Biochemist: What is the target?

Structural biologist: It is the [ribosomal protein bS18]-alanine N-acetyltransferase from Alphaproteobacteria, or possibly one domain of it.

Biochemist: And the site?

Structural biologist: A surface built from helices, strands and loops, mixing charged and hydrophobic side chains.

Biochemist: The binder is a nanobody, numbered sequentially along its chain.

The target sequence is: MKLAEPADAALLAAIHAASFAPLERWSDASFSELLGMNGTQALVSGEEGFVMLRLTGDEAEIITLAVRPDFRRAGLGRALMEAAMRVAAIQGGAVMFLEVAEGNEAARRLYASLGFEEVGRRKNYYPDGQAARVLRFPLVGEG

The starting nanobody is: DVQLVESGGGLVQPGGSLRLSCAASESISRFQMMAWYRQGPGEQRELVAVIRLAGDTNYADSVKGRFTISRDNAKNMVYLLMSNLRPEDTAVYYCNRLRGGPWGQGTQVTVSS

What are we judging it by?

Structural biologist: All structures and outcomes here are computed from models of the interface, not measured. Each step makes substitutions in the nanobody and is compared with the baseline, the best design so far. The starting design has no reliably predicted position on the target.

Biochemist: What does S29R/V50Y/L98T do?

Structural biologist: It gives a poorer predicted binder. It adds charge to CDR1 and bulk to CDR2, and makes CDR3 more polar. Neither version docks convincingly, so contacts cannot explain the drop, and the baseline stays.

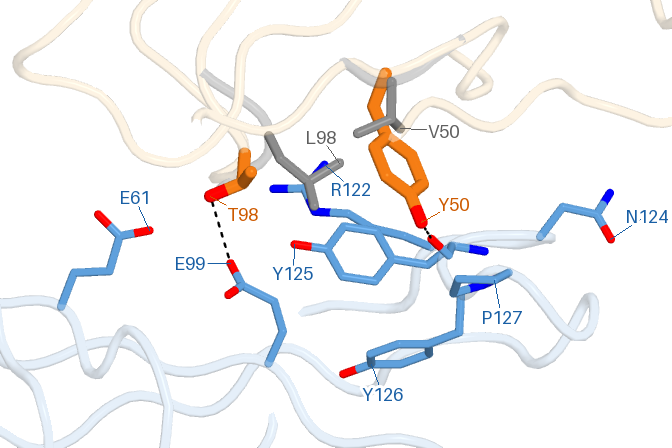
Binder L98T and V50Y near target E99, Y125 and Y126, with the old binder overlaid on the new pose; old side chains are gray, new ones orange and target residues blue. In every panel, a dashed line is a polar contact in that particular model; a bond that most other predictions lack is treated as absent in the text.

Biochemist: And L53F/R97K?

Structural biologist: It ranks about the same. Both swaps are conservative, keeping a hydrophobic residue in CDR2 and a positive charge in CDR3. The placement remains uncertain, and neither is kept.

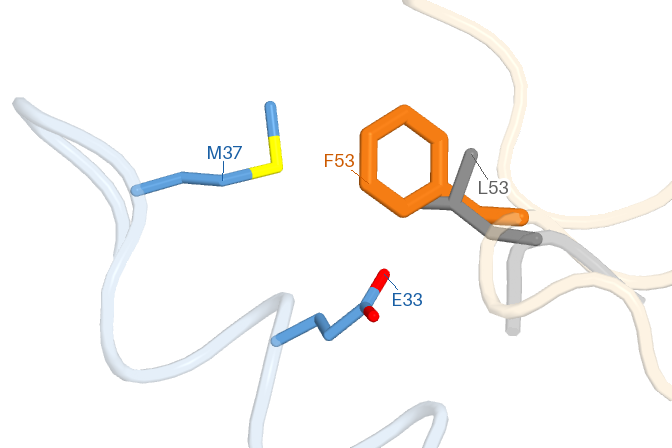
Binder L53F near target E33 and M37.

Biochemist: How does L53T/A54Y/G101V fare?

Structural biologist: Computed binding goes down. CDR2 gains a small polar residue and a ring, while CDR3 loses a flexible glycine. Without a trustworthy complex, the cause is unclear.

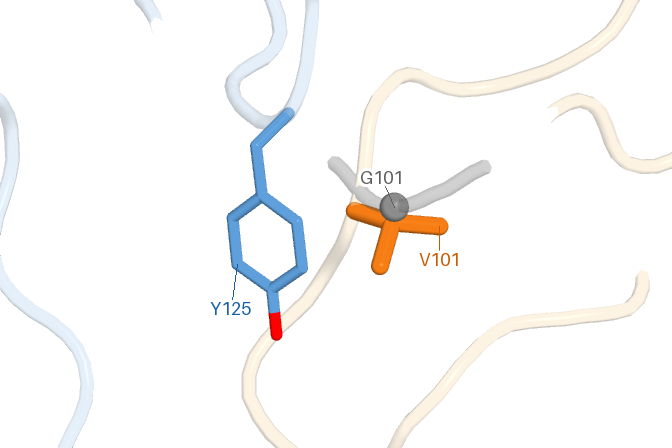
Binder G101V beside target Y125.

Biochemist: What about S29Y/Q32T/M33F, all in CDR1?

Structural biologist: That is predicted to bind more weakly. Aromatic rings offer surface to bury, but these come with no settled interface, and the set is dropped.

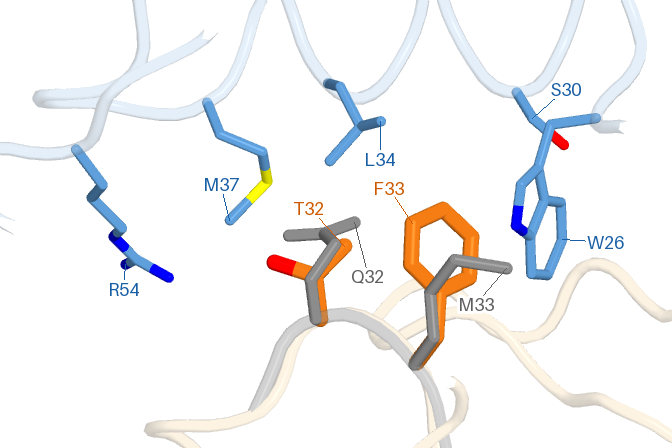
Binder Q32T and M33F near target W26, S30 and L34, with the old binder overlaid on the new pose.

Biochemist: And Y59M/G101A?

Structural biologist: It ranks worse. CDR2 trades a ring for a flexible chain and CDR3 gains a methyl group, but there are no dependable contacts to say which matters.

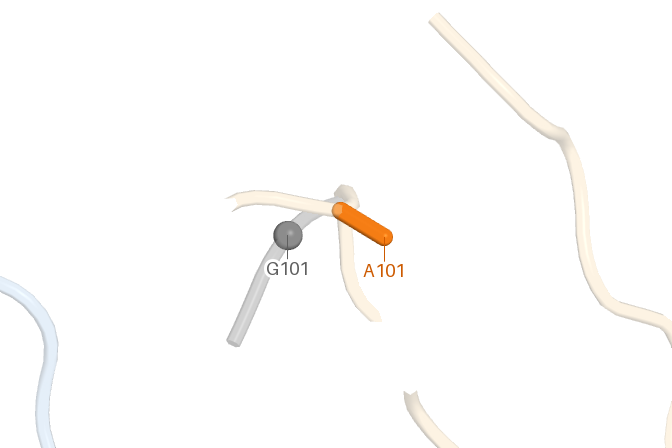
Binder G101A, with the old binder overlaid on the new pose and no target residue close enough to draw.

Biochemist: What comes of D56Q/R99Y?

Structural biologist: The pair is predicted to be harmful. It removes a negative charge from CDR2 and a positive one from CDR3, leaving the docking unresolved.

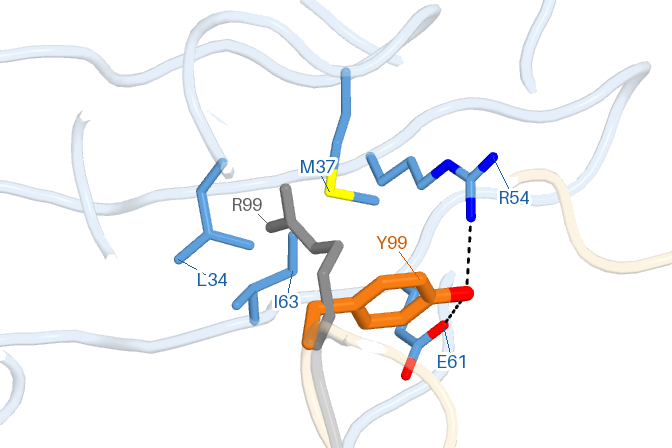
Binder R99Y near target L34, M37 and R54, with the old binder overlaid on the new pose.

Biochemist: And M33I/D56G?

Structural biologist: The result is a poorer predicted binder. CDR1 takes a stiffer, branched side chain and CDR2 loses an acid, again with no clear binding mode to interpret.

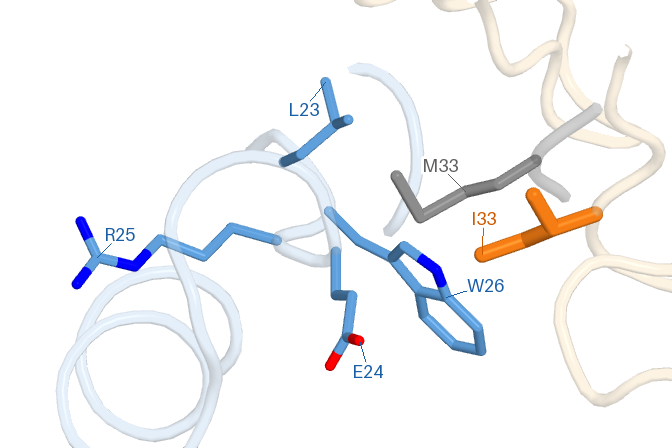
Binder M33I near target L23, E24 and W26.

Biochemist: What happens with R97W/R99D?

Structural biologist: Computed binding falls. Replacing these CDR3 arginines with a large ring and an acid changes the loop's charge considerably, yet the nanobody still finds no definite position.

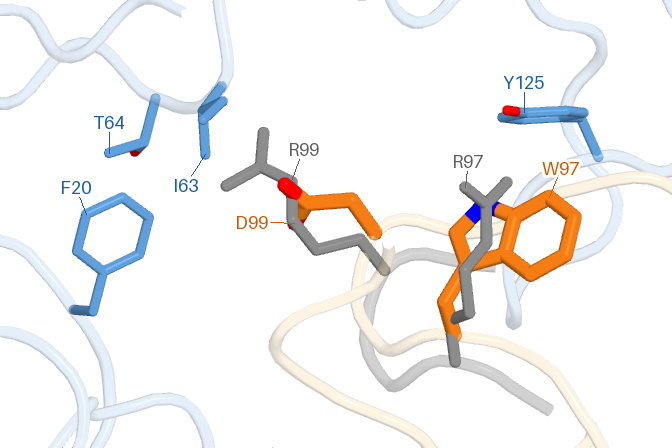
Binder R99D and R97W near target F20, I63 and Y125.

Biochemist: How about R30Y/R52S/D56M?

Structural biologist: This set ranks worse. It strips charges from CDR1 and CDR2, but the modelled complex is too doubtful to supply a reason.

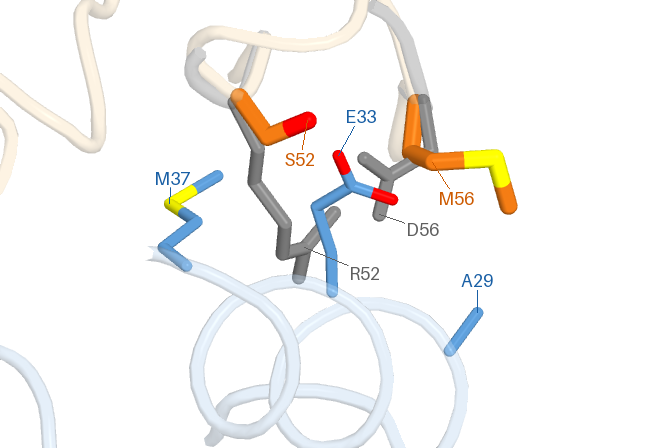
Binder R52S and D56M near target A29, E33 and M37, with the old binder overlaid on the new pose.

Biochemist: And R52P/R99F/G101N?

Structural biologist: Weaker binding is predicted. Proline constrains CDR2, and CDR3 gains a ring and an amide. No credible interface shows what any of them does.

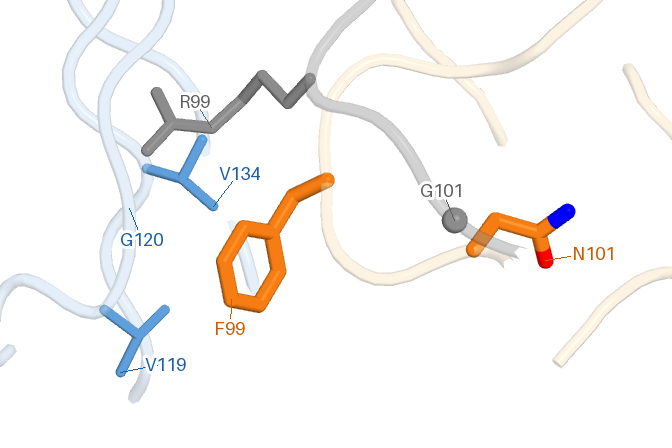
Binder R99F and G101N near target V119, G120 and V134, with the old binder overlaid on the new pose.

Biochemist: What does Q32K/G100T give?

Structural biologist: A poorer predicted binder. It puts a positive charge in CDR1 and a branched residue in CDR3, and the orientation stays uncertain.

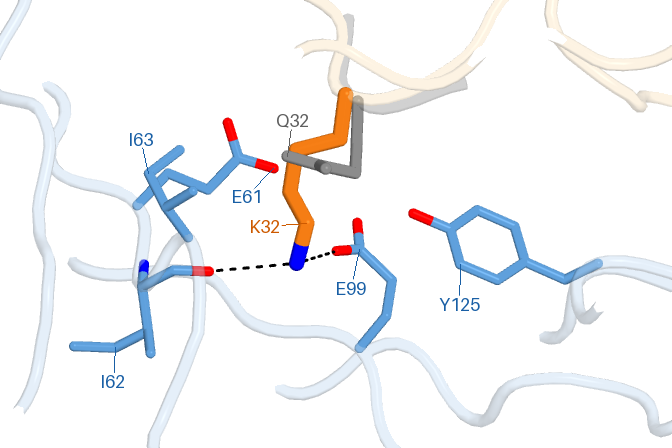
Binder Q32K near target E61, I63 and E99, with the old binder overlaid on the new pose.

Biochemist: And L53V/R97A?

Structural biologist: Shortening these CDR2 and CDR3 side chains is predicted to be harmful. No reliable contacts account for it, and the starting design remains the baseline.

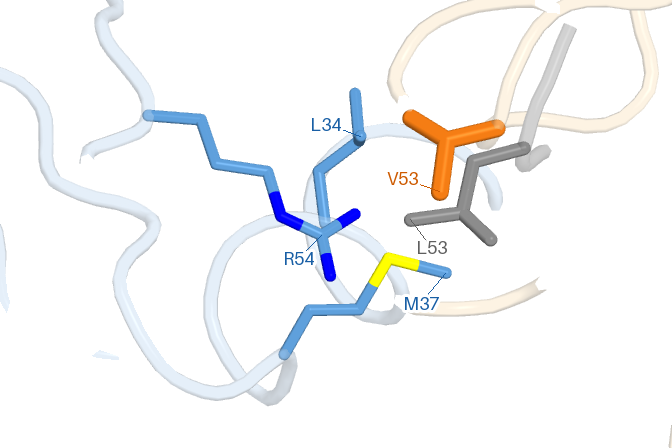
Binder L53V near target L34, M37 and R54, with the old binder overlaid on the new pose.

Biochemist: What about R52M/Y59F/R99G?

Structural biologist: That is a better predicted binder, and it becomes the baseline. The nanobody now has a credible position. In CDR2, M52 rests against target S27 and F59 grazes target L23, while G99 in CDR3 lightly brushes target Y126 and P127.

These contacts are modest, so the benefit may come from removing bulky, charged arginines that hindered docking. That is only an inference: earlier sets also replaced both arginines, one at a time and with other residues, without success, and no substitution here is isolated.

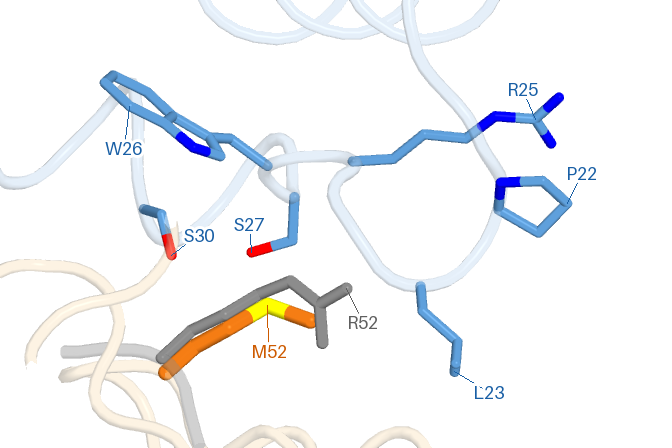
Binder R52M near target L23, W26, S27 and S30.

Biochemist: From there, what does Q32Y/D56E do?

Structural biologist: It is predicted to bind much more tightly, and both substitutions are carried forward. In CDR1, Q32 lay against target L34. Y32 keeps that contact, extends to target M37, R54 and I63, and hydrogen-bonds to R54. Tyrosine plausibly suits this patch because its ring covers hydrophobic side chains while its hydroxyl reaches a polar partner.

In CDR2, E56 retains the hydrogen bond that D56 made to target S27. The backbone of binder R30 also gains a hydrogen bond to target R54. The new contacts point toward the tyrosine, though the two effects cannot be separated.

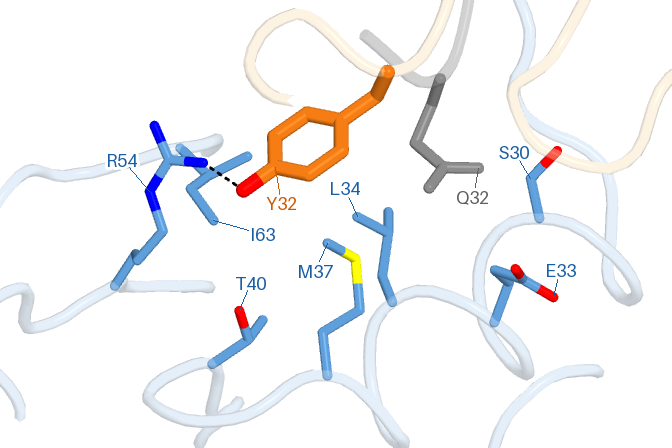
Binder Q32Y among target L34, M37, R54 and I63.

Biochemist: And R30D/M52G?

Structural biologist: Computed binding goes up sharply, making this the new baseline. Despite its backbone hydrogen bond, binder R30 held a positive charge close to target R54. D30 forms a salt bridge with that arginine instead, presumably turning repulsion into attraction.

Binder M52 leaned on target S27, whereas G52 only skims target S30. Losing the side chain may let CDR2 settle closer: the backbone of binder L53 and binder E56 both gain hydrogen bonds to target S30, and E56 now nestles against target S27. Binder Y32 gives up its packing and hydrogen bond with target R54, yet the pair wins overall. How the credit divides is unknown.

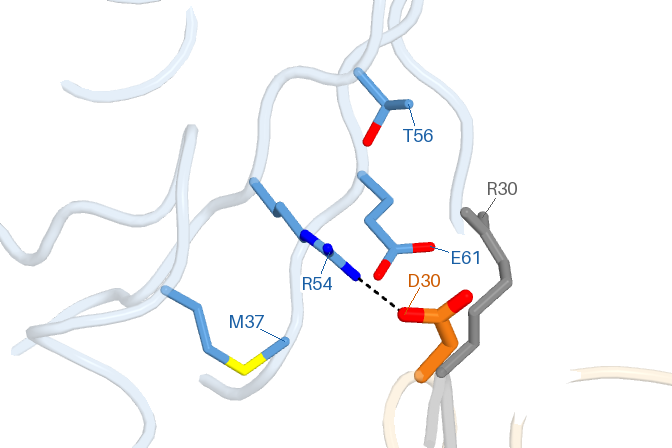
Binder R30D near target M37, R54 and E61.

Biochemist: What is the effect of M33S/G100M?

Structural biologist: It is a far poorer predicted binder, so the baseline stands. In CDR1, M33 sat against target W26 and S30, and the small, polar S33 hydrogen-bonds to target R54 instead. In CDR3, G100 just reached target Y125 and P127, and M100 makes only glancing contact with target I63, Y125 and Y126.

The nanobody shifts, losing the salt bridge from its D30 to target R54 and the packing of its Y32 on target L34 and M37. The methionine at 33 may have anchored CDR1, or the added bulk at 100 may displace the binder. Either way, the new hydrogen bond does not appear to compensate.

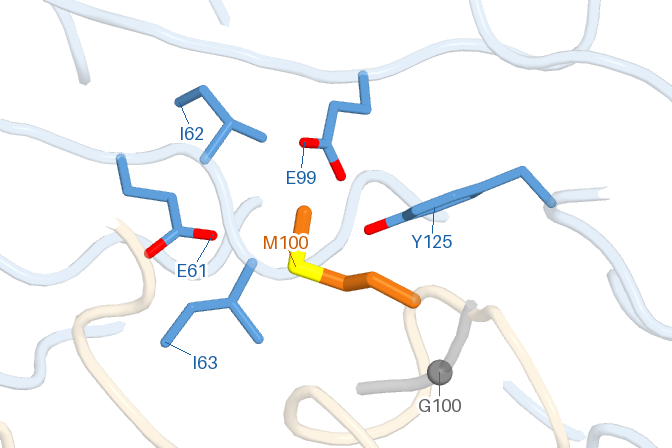
Binder G100M near target E61, I63 and Y125, with the old binder overlaid on the new pose.

Biochemist: Which design is best overall?

Structural biologist: The one carrying R30D/Q32Y/R52G/D56E/Y59F/R99G. It ranks far better than the start and has a confidently predicted interface.

Its sequence is: DVQLVESGGGLVQPGGSLRLSCAASESISDFYMMAWYRQGPGEQRELVAVIGLAGETNFADSVKGRFTISRDNAKNMVYLLMSNLRPEDTAVYYCNRLGGGPWGQGTQVTVSS

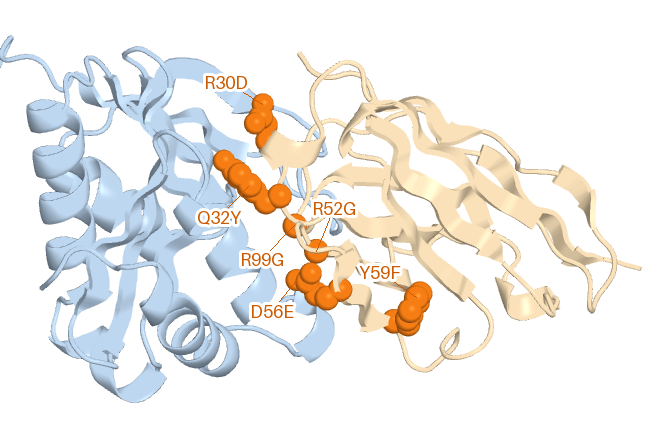
The whole final complex, with the target pale blue, the binder pale orange and side chains that differ from the start as orange spheres.

Biochemist: So what does this target want from a binder?

Structural biologist: In CDR1, the predictions favor an acid at 30 facing target R54, and a tyrosine at 32 that covers target L34, M37 and I63 and hydrogen-bonds to target E61. Methionine at 33 supplies hydrophobic contact with target W26 and also meets target S30.

In CDR2, they favor glycine at 52 together with glutamate at 56, which hydrogen-bonds to target S27 and S30. Binder L53 lies against target E33 and L34, and binder A54 against target A29.

In CDR3, the favored design has glycines at 99 to 101. Binder R97 forms a salt bridge with target E99 and a hydrogen bond with target Y125, whose backbone pairs with that of binder G101. The framework contributes too, though no step varies it: binder D1 pairs with target R122, binder L47 meets target L23, and binder Y37, R45 and W103 gather around target P127.

The predictions argue against a positive charge beside target R54, and against shrinking binder 33 while enlarging 100. Because the substitutions all come in groups, these preferences are best supported in combination.